Antibody variants against the helix and loop surface of a Tumebacillus DUF2922 protein

The surface covered by this antibody Fv on the DUF2922 domain-containing protein of Tumebacillus comprised a helix, the glycine-rich loop following it, and parts of the neighbouring strands and loops. All structures and outcomes described here were computed, and none has been tested by experiment.

Target sequence: MQRNLELNFMTNLKKKAKLIIPEPKPNLTVTEIHNVMDLVIQKGIFGFPQGLAVEKLSARIVESNVVKIEL

Starting design: VH: EVQLVQSGAEVKKPGSSVKVSCKASGGTFSTYATSWVRQAPGQGLEWMGVIIHIFGTANYAQKFQGRVTITADESTSTAYMELSSLRSEDTAVYYCARYRLGTDSAPSWGQGTLVTVSS VL: NFMLTQPHSVSESPGKTVTISCTRSSGNVGNYFRQWYQQRPGSAPTTVIYEGSKRPSGVPDRFSGSIDSSSNSASLTISGLKTEDEADYYCQSSDESDKGDVFGGGTKLTVL

Folding the sequences together gives this model.
């Protein structure tokens, strides 16, 4: 099973930008997620092709499974 | 004001590796990011990369991709920068800068670590 | 990729005002400009402007940052110059392609 944390932002160019964190630590709190997203916005430590992140849109964990079918 | 203390000066031979540490007291480690910057003698500042502590996710300058590894250790409140395959042009002072959330404050800077690469 | 171009040196008398420019070669400077740093000889850099125009606690209000979209440049302005302002000054901006950050070449400020 693969787990990705997806952090979505609105940019200063009115576009959406996404930061993907593979295999995030378990038991992340909403407060911890907010704090990191605020770091990205307030300190500008990541640039995106879409512009600078200025607003938090959403955060989600996306899980995927691969079921091998034996032949 | 958070103080950052870096590891001491090192003399290295070409082809070897160096690992510089950057330790802070206080604060919640997981709410910080640490960047690394170097300065060759008589030259300007050169950005090497950054790590977001809570994720352990690093982003590197293209020039250093493949030679630099930036890590963070929550238990000791320490970030590390390791540069491999050293050459004489890697002689520089290496600085860390740490970014804190929740305040309108500038990053804190470490005192610098001189790494000398010589035969 | 892009470059940040700063004048190599500037000089001005105590009490006067100096402006140090930082011109971005491609992309919009206003979208990606981050910080100005001061570095005195033998010392680590310190931040004098962050988040484009904000001053850290302890930095005098005679330091200010601005953006000029028409020339695609940022400026650090220091009014009421003092001899302790003599230092190297660096600008910093992000690469729009997430390849990291870029510093300008630095400007040596001499206070005569």
């Amino acid at each position: 099973m693969q787990r990705n944390l997806e952090l979505n932002f609105m940019t200063n160019l009115k576009k959406k930008a996404k930061l993907i964190i593979p295999e995030p630590k378990p038991n992340l709190t909403v407060t911890e997620i907010h704090n990191v997203m605020d770091l990205v916005i307030q300190k500008g430590i990541f640039g995106f092709p879409q512009g600078l992140a200025v607003e938090k849109l959403s955060a989600r964990i996306v899980e995927s499974n691969v079921v091998k079918i034996e032949l | 004001e958070v103080q950052l203390v870096q590891s001491g000066a090192e003399v290295k031979k070409p082809g070897s590796s160096v690992k510089v540490s950057c330790k802070a007291s206080g604060g919640t480690f997981s709410t910080y990011a640490t960047s690394w910057v170097r300065q060759a003698p008589g030259q300007g500042l050169e950005w090497m990369g950054v790590i977001i502590h809570i994720f352990g996710t690093a982003n590197y300058a293209q020039k250093f991709q493949g030679r630099v590894t930036i890590t963070a250790d929550e238990s000791t409140s320490t970030a590390y920068m390791e540069l491999s395959s050293l050459r004489s042009e890697d002689t520089a002072v290496y600085y860390c800068a740490r970014y804190r959330l929740g305040t309108d404050s500038a990053p804190s800077w470490g005192q610098g670590t001189l790494v000398t690469v010589s035969s | 990729n892009f470059m940040l171009t700063q004048p190599h040196s500037v000089s001005e008398s105590p009490g006067k005002t100096v402006t140090i420019s930082c011109t971005r070669s491609s992309g919009n400077v206003g979208n990606y400009f981050r910080q100005w740093y001061q570095q005195r000889p033998g010392s680590a850099p310190t931040t004098v402007i962050y988040e484009g125009s904000k001053r850290p606690s302890g930095v005098p209000d005679r330091f200010s940052g601005s953006i000029d979209s028409s020339s695609n440049s940022a400026s650090l302005t220091i009014s009421g110059l003092k001899t302790e302002d003599e230092a190297d000054y660096y600008c910093q901006s992000s690469d729009e392609s997430d390849k990291g950050d870029v510093f300008g070449g630095g400007t040596k400020l001499t206070v005569l």

Binder residues are marked HC (heavy chain) or LC (light chain), and unmarked residues belong to the target. Numbering is sequential along each chain and follows no antibody scheme.

In the starting model, CDR-H2 lay against a hydrophobic patch that included Ile21, Val36 and Phe46, while CDR-H3 followed the helix from Asn35 to Lys43. The light chain met Gln42 at the end of the helix and the loop residues Asn12, Gly44 and Leu52. Each step was made from the best design so far and compared with it.

Step 1. With LC R34E, the binder was predicted to grip the target less well. In CDR-L1, LC Arg34 had rested against Gly44 and hydrogen-bonded to its backbone, whereas the glutamate variant could not be placed reliably. A shorter, acidic side chain probably suited the backbone carbonyls near the helix end poorly. Arginine was retained.

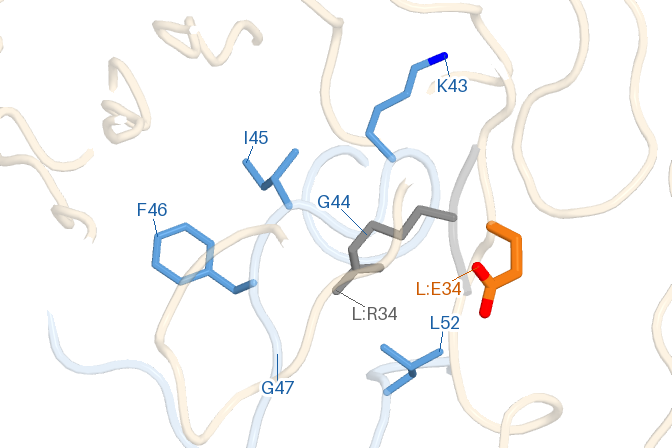
LC R34E laid onto the earlier design's pose, with the old side chain in gray, the new one in orange, and target residues Lys43 to Gly47 and Leu52 in blue. Throughout, dashed lines are the polar contacts of just the one model drawn; the text goes by what most predictions agree on, which may be fewer bonds.

Step 2. The HC F55L substitution greatly enhanced predicted affinity. In CDR-H2, the phenylalanine had contacted Leu5, Leu7, Ile21 and Val36, of which leucine kept only Ile21 and Val36. Elsewhere, Lys43 gained a backbone hydrogen bond with HC Arg100 and a salt bridge with LC Glu51, and LC Ser94 met Leu52. The smaller hydrophobic residue may have fitted more easily between strands and helix, letting the rest of the Fv settle. The edit was carried forward.

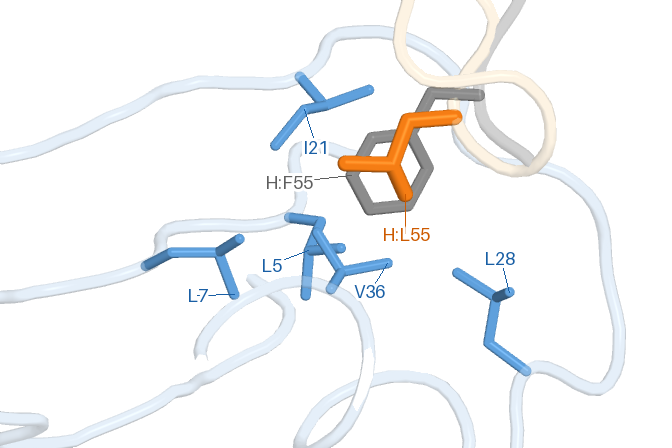
HC F55L beside target Leu5, Leu7, Ile21, Leu28 and Val36.

Step 3. For modelled binding, LC Y32W was very harmful. The CDR-L1 tyrosine had hydrogen-bonded to Asn12 and lain against both Asn12 and Leu52. Tryptophan yielded no dependable pose, so the cause remained uncertain, although its wider ring and lack of a hydroxyl could each have spoiled this fit. Tyrosine stayed.

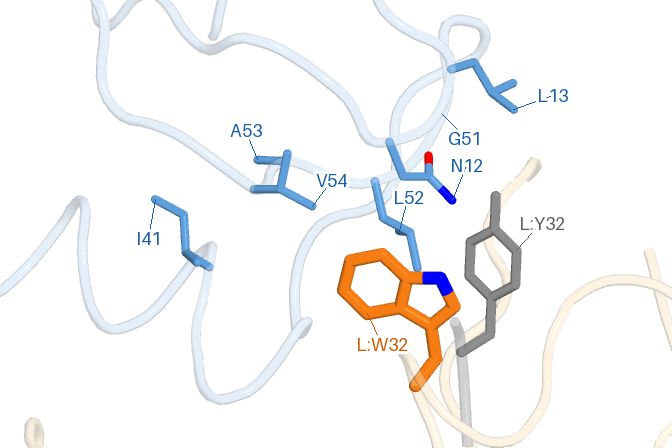
LC Y32W with target residues including Asn12, Leu13, Gly51 and Leu52.

Step 4. With LC E96R, the computed grip on the target was far weaker. The CDR-L3 glutamate had only grazed Phe48 and Gly51, and the position of the arginine variant was unresolved. Such marginal contacts did not explain so large a loss; a long, positively charged side chain may have been poorly tolerated here. The edit was discarded.

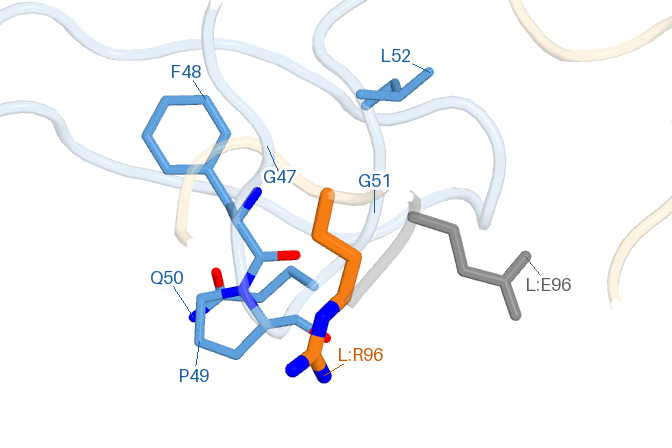
LC E96R laid onto the earlier design's pose, beside target Gly47 to Leu52.

Step 5. The HC H53P substitution raised the expected affinity. Histidine at this CDR-H2 position had made no persistent contact, and proline only brushed Lys25. However, HC Thr31 now packed against Asn35, Val36 and Leu39, while HC Ile52 lost Ile45 and LC Ser94 lost Leu52. Because proline restricts the backbone, the benefit plausibly came from a loop shape that brought the heavy chain onto the helix. The edit was kept.

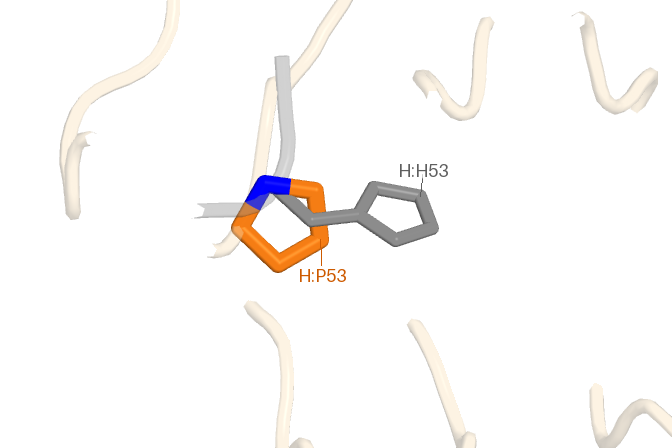
HC H53P, with no target residue close enough to be drawn.

Step 6. For predicted binding, LC S97Y was inconsequential. The CDR-L3 serine had skimmed Gly47, Phe48 and Pro49, whereas tyrosine reached Leu19, Ile21, Pro22 and Phe46. A backbone hydrogen bond formed between HC Leu55 and Lys25, and that between LC Asn31 and Asn12 disappeared. The added packing may have been offset by this rearrangement, and serine was retained.

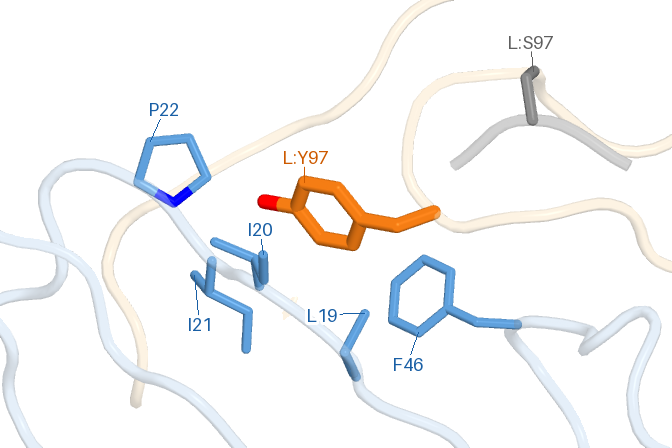
LC S97Y with the old binder laid onto the new pose, beside target Leu19 to Pro22 and Phe46.

Step 7. With HC L55F, the binder was modelled to hold the target far less well. The restored ring added Leu5 and Leu28 to leucine's contacts with Ile21 and Val36, and HC Ile52 regained Ile45. Yet HC Thr57 left Ile21, LC Glu51 left Gln42, and LC Asn31 lost its backbone bond to Asn12. Together with step 2, this suggested that the ring's wider local contact came at the expense of the overall fit. Leucine stayed.

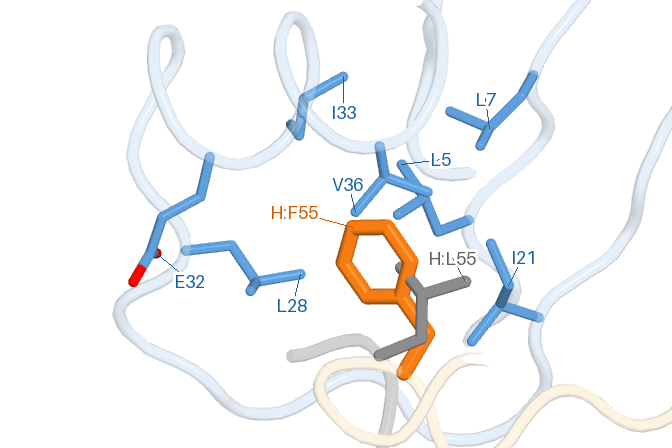
HC L55F among target residues including Leu5, Ile21, Leu28 and Val36.

Step 8. The LC D101Y substitution enhanced computed affinity. The CDR-L3 aspartate had no stable partner on the target, whereas tyrosine hydrogen-bonded to the Lys43 backbone and rested on Gly44 and Ile45. The edit also removed a negative charge from the vicinity of the carbonyls at the helix end, so the gain need not have come from the new contacts. This variant became the best design so far.

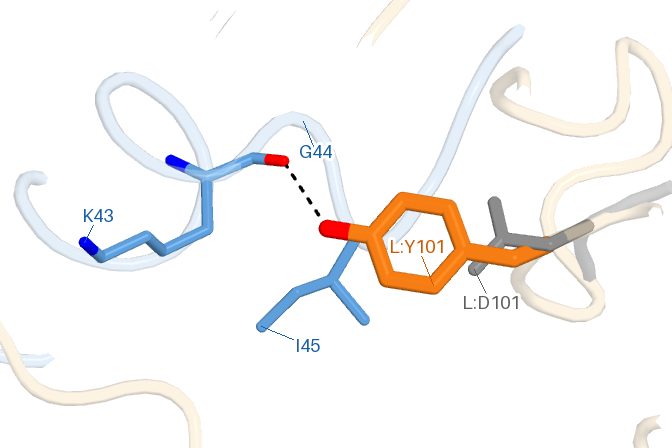
LC D101Y beside target Lys43, Gly44 and Ile45.

Step 9. For expected binding, LC D98Y made little difference. In CDR-L3, aspartate's faint contacts with Leu19, Phe46 and Gly47 gave way to packing against Phe46 and Phe48 and a main-chain hydrogen bond with Gly47. HC Ile54 also reached Val36, while Gln42 gained hydrogen bonds with HC Ser105 and LC Glu51 but lost its backbone bond to LC Arg34. The contacts did not explain the absence of a gain, and the edit was not kept.

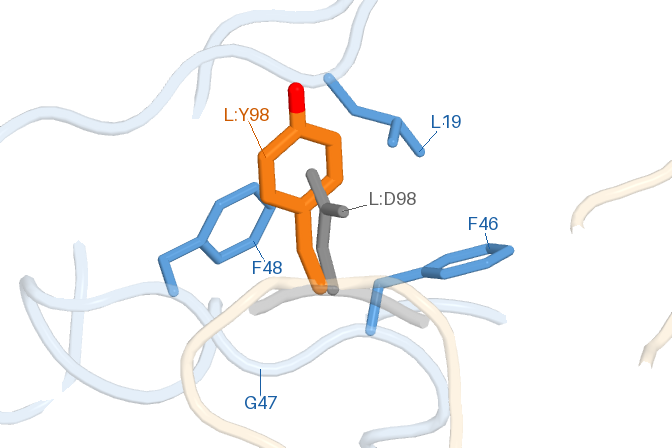
LC D98Y beside target Leu19, Phe46, Gly47 and Phe48.

Step 10. With HC L101S, the predicted grip was much poorer. This CDR-H3 leucine had spanned Asn35, Asp38, Leu39 and Gln42 along the helix, but serine reached only Leu39. HC Val50 also parted from Ile45 and Phe46, and HC Arg100 lost its backbone bond to Lys43. A small polar residue apparently could not replace a hydrophobic anchor that also steadied neighbouring contacts. Leucine was retained.

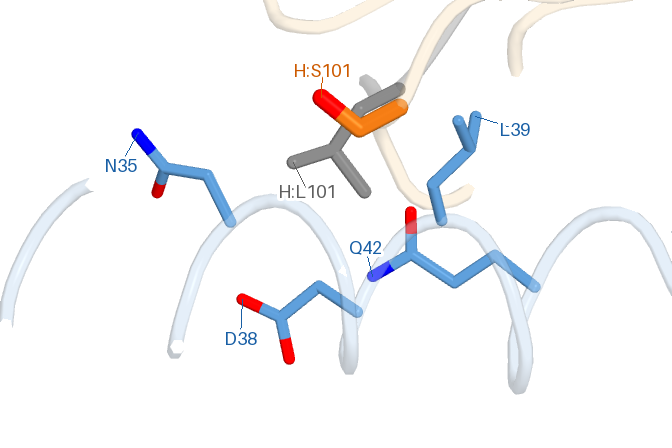
HC L101S against target Asn35, Asp38, Leu39 and Gln42.

Step 11. The LC E96Y substitution was about neutral with respect to modelled affinity. Tyrosine lay against Gly47, Phe48 and Pro49, which glutamate had scarcely reached. In exchange, HC Val50 lost Phe46, and LC Arg34 lost its bonds to the Gln42 and Lys43 backbone. The acid thus seemed dispensable, which pointed to arginine itself as the difficulty in step 4. The best design so far was unchanged.

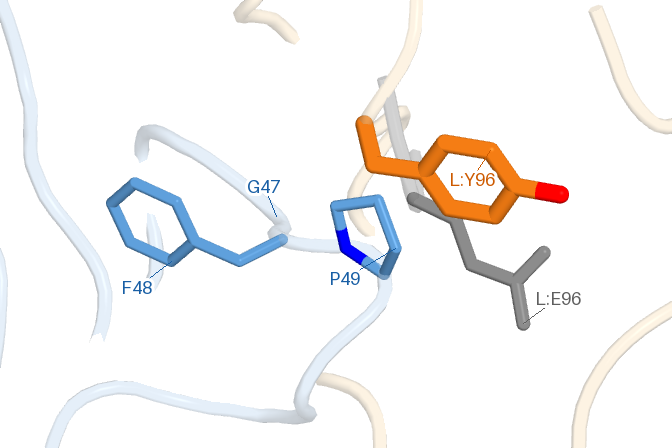
LC E96Y beside target Gly47, Phe48 and Pro49.

Step 12. For computed binding, LC Y101A was of little consequence. Alanine gave up the hydrogen bond to Lys43 and the packing against Gly44 and Ile45, and formed no lasting contact of its own. The gain in step 8 therefore probably owed more to removing aspartate than to adding the ring. Tyrosine remained in place.

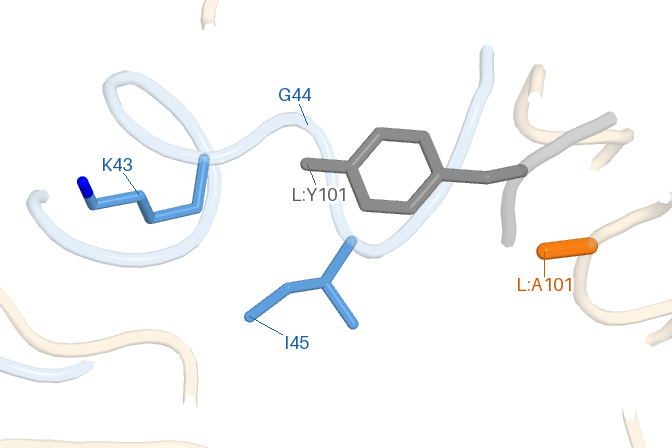
LC Y101A beside target Lys43, Gly44 and Ile45.

Step 13. With HC G56V, the binder was expected to grip the target about as well. Both glycine and valine only brushed Lys25. Nearby in CDR-H2, HC Ile54 met Leu28 and HC Thr57 gained packing and a hydrogen bond at Pro22, while HC Pro53 lost its backbone bond to Lys25. The position appeared to have room for a branched side chain without benefiting from it, and glycine stayed.

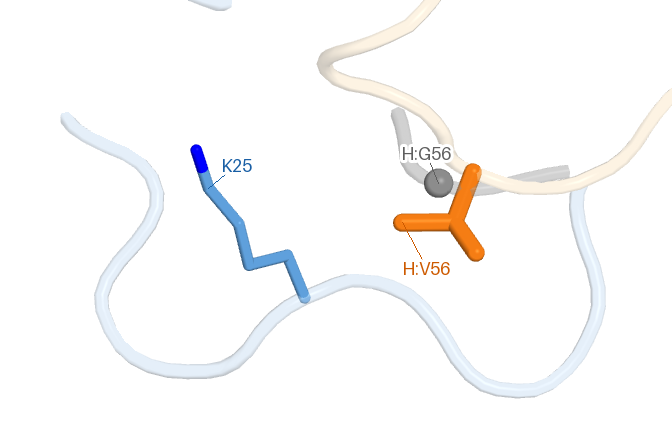
HC G56V near target Lys25.

Step 14. The LC S94R substitution reduced predicted affinity. Arginine preserved the CDR-L3 serine's hydrogen bond to the Gly44 backbone, also bonded to that of Phe46, and packed along Gly44, Phe46, Gly47 and Leu52. Meanwhile, LC Tyr101 exchanged its packing at Gly44 for a hydrogen bond, LC Arg34 lost its bond to Lys43, and LC Glu51 left Gln42. The added bulk and charge may have disturbed the network around the helix end. Serine was retained.

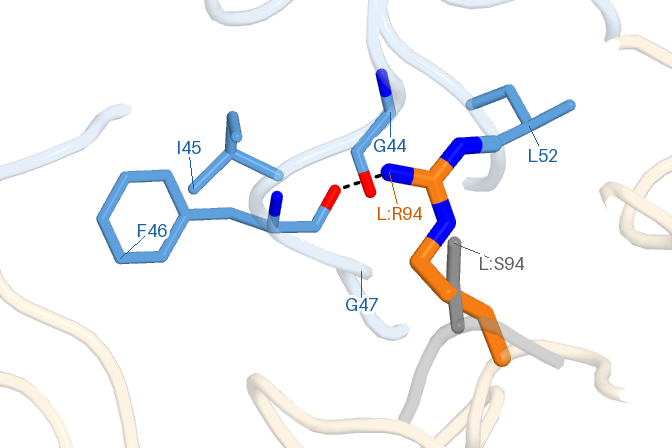
LC S94R beside target Gly44 to Gly47 and Leu52.

Step 15. For modelled binding, LC D98G had little effect. Glycine kept aspartate's light touch on Phe46 and Gly47, but not on Leu19. HC Ile54 gained Val36 and LC Phe33 gained Gln42 and Lys43, while hydrogen bonds were lost from LC Asn31 to Asn12 and from LC Tyr32 to Phe48 and Gly51. As in step 9, the side chain at this position seemed to matter little, and the edit was not adopted.

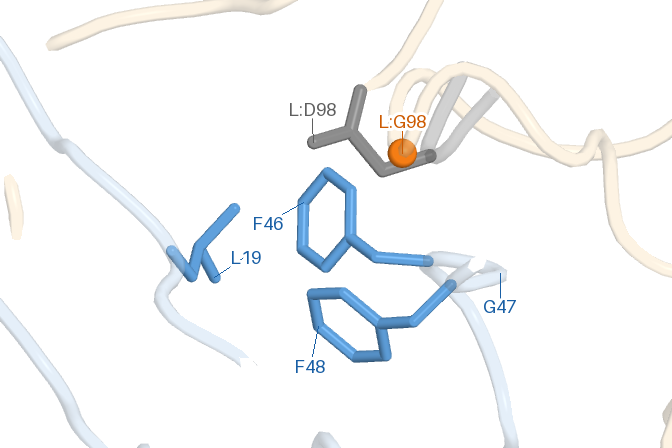
LC D98G beside target Leu19, Phe46, Gly47 and Phe48.

The best design overall carried HC F55L, HC H53P and LC D101Y. It ranked far above the starting design, and its interface was predicted with confidence.

Final design: VH: EVQLVQSGAEVKKPGSSVKVSCKASGGTFSTYATSWVRQAPGQGLEWMGVIIPILGTANYAQKFQGRVTITADESTSTAYMELSSLRSEDTAVYYCARYRLGTDSAPSWGQGTLVTVSS VL: NFMLTQPHSVSESPGKTVTISCTRSSGNVGNYFRQWYQQRPGSAPTTVIYEGSKRPSGVPDRFSGSIDSSSNSASLTISGLKTEDEADYYCQSSDESDKGYVFGGGTKLTVL

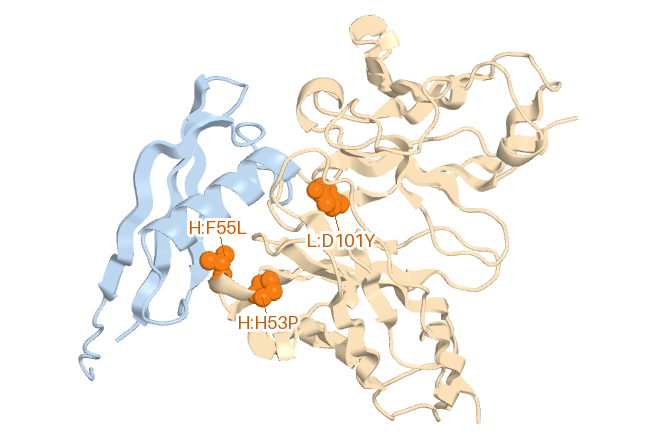
The whole final complex, with the target in pale blue, the binder in pale orange, and side chains that differ from the start as orange spheres.

Taken together, the predictions favored moderately sized hydrophobic side chains on the target's helix and strands, with HC Leu101 across Asn35 to Gln42 and HC Leu55 against Ile21 and Val36. HC Pro53 probably helped through loop shape. At the helix end and adjoining loops, they favored hydrogen-bond donors for the target backbone: LC Arg34 at Gln42 and Lys43, the small LC Ser94 at Gly44, and LC Tyr32 at Phe48 and Gly51. Lys43 was further held by CDR-H3 and a salt bridge with LC Glu51, and an uncharged residue, large or small, was preferred at LC 101. The residues to avoid, on these predictions, were phenylalanine at HC 55, serine at HC 101, tryptophan at LC 32, acids at LC 34 and LC 101, and arginine at LC 94 and LC 96. Extra aromatic packing from LC 96, LC 97 or LC 98 brought no clear predicted gain.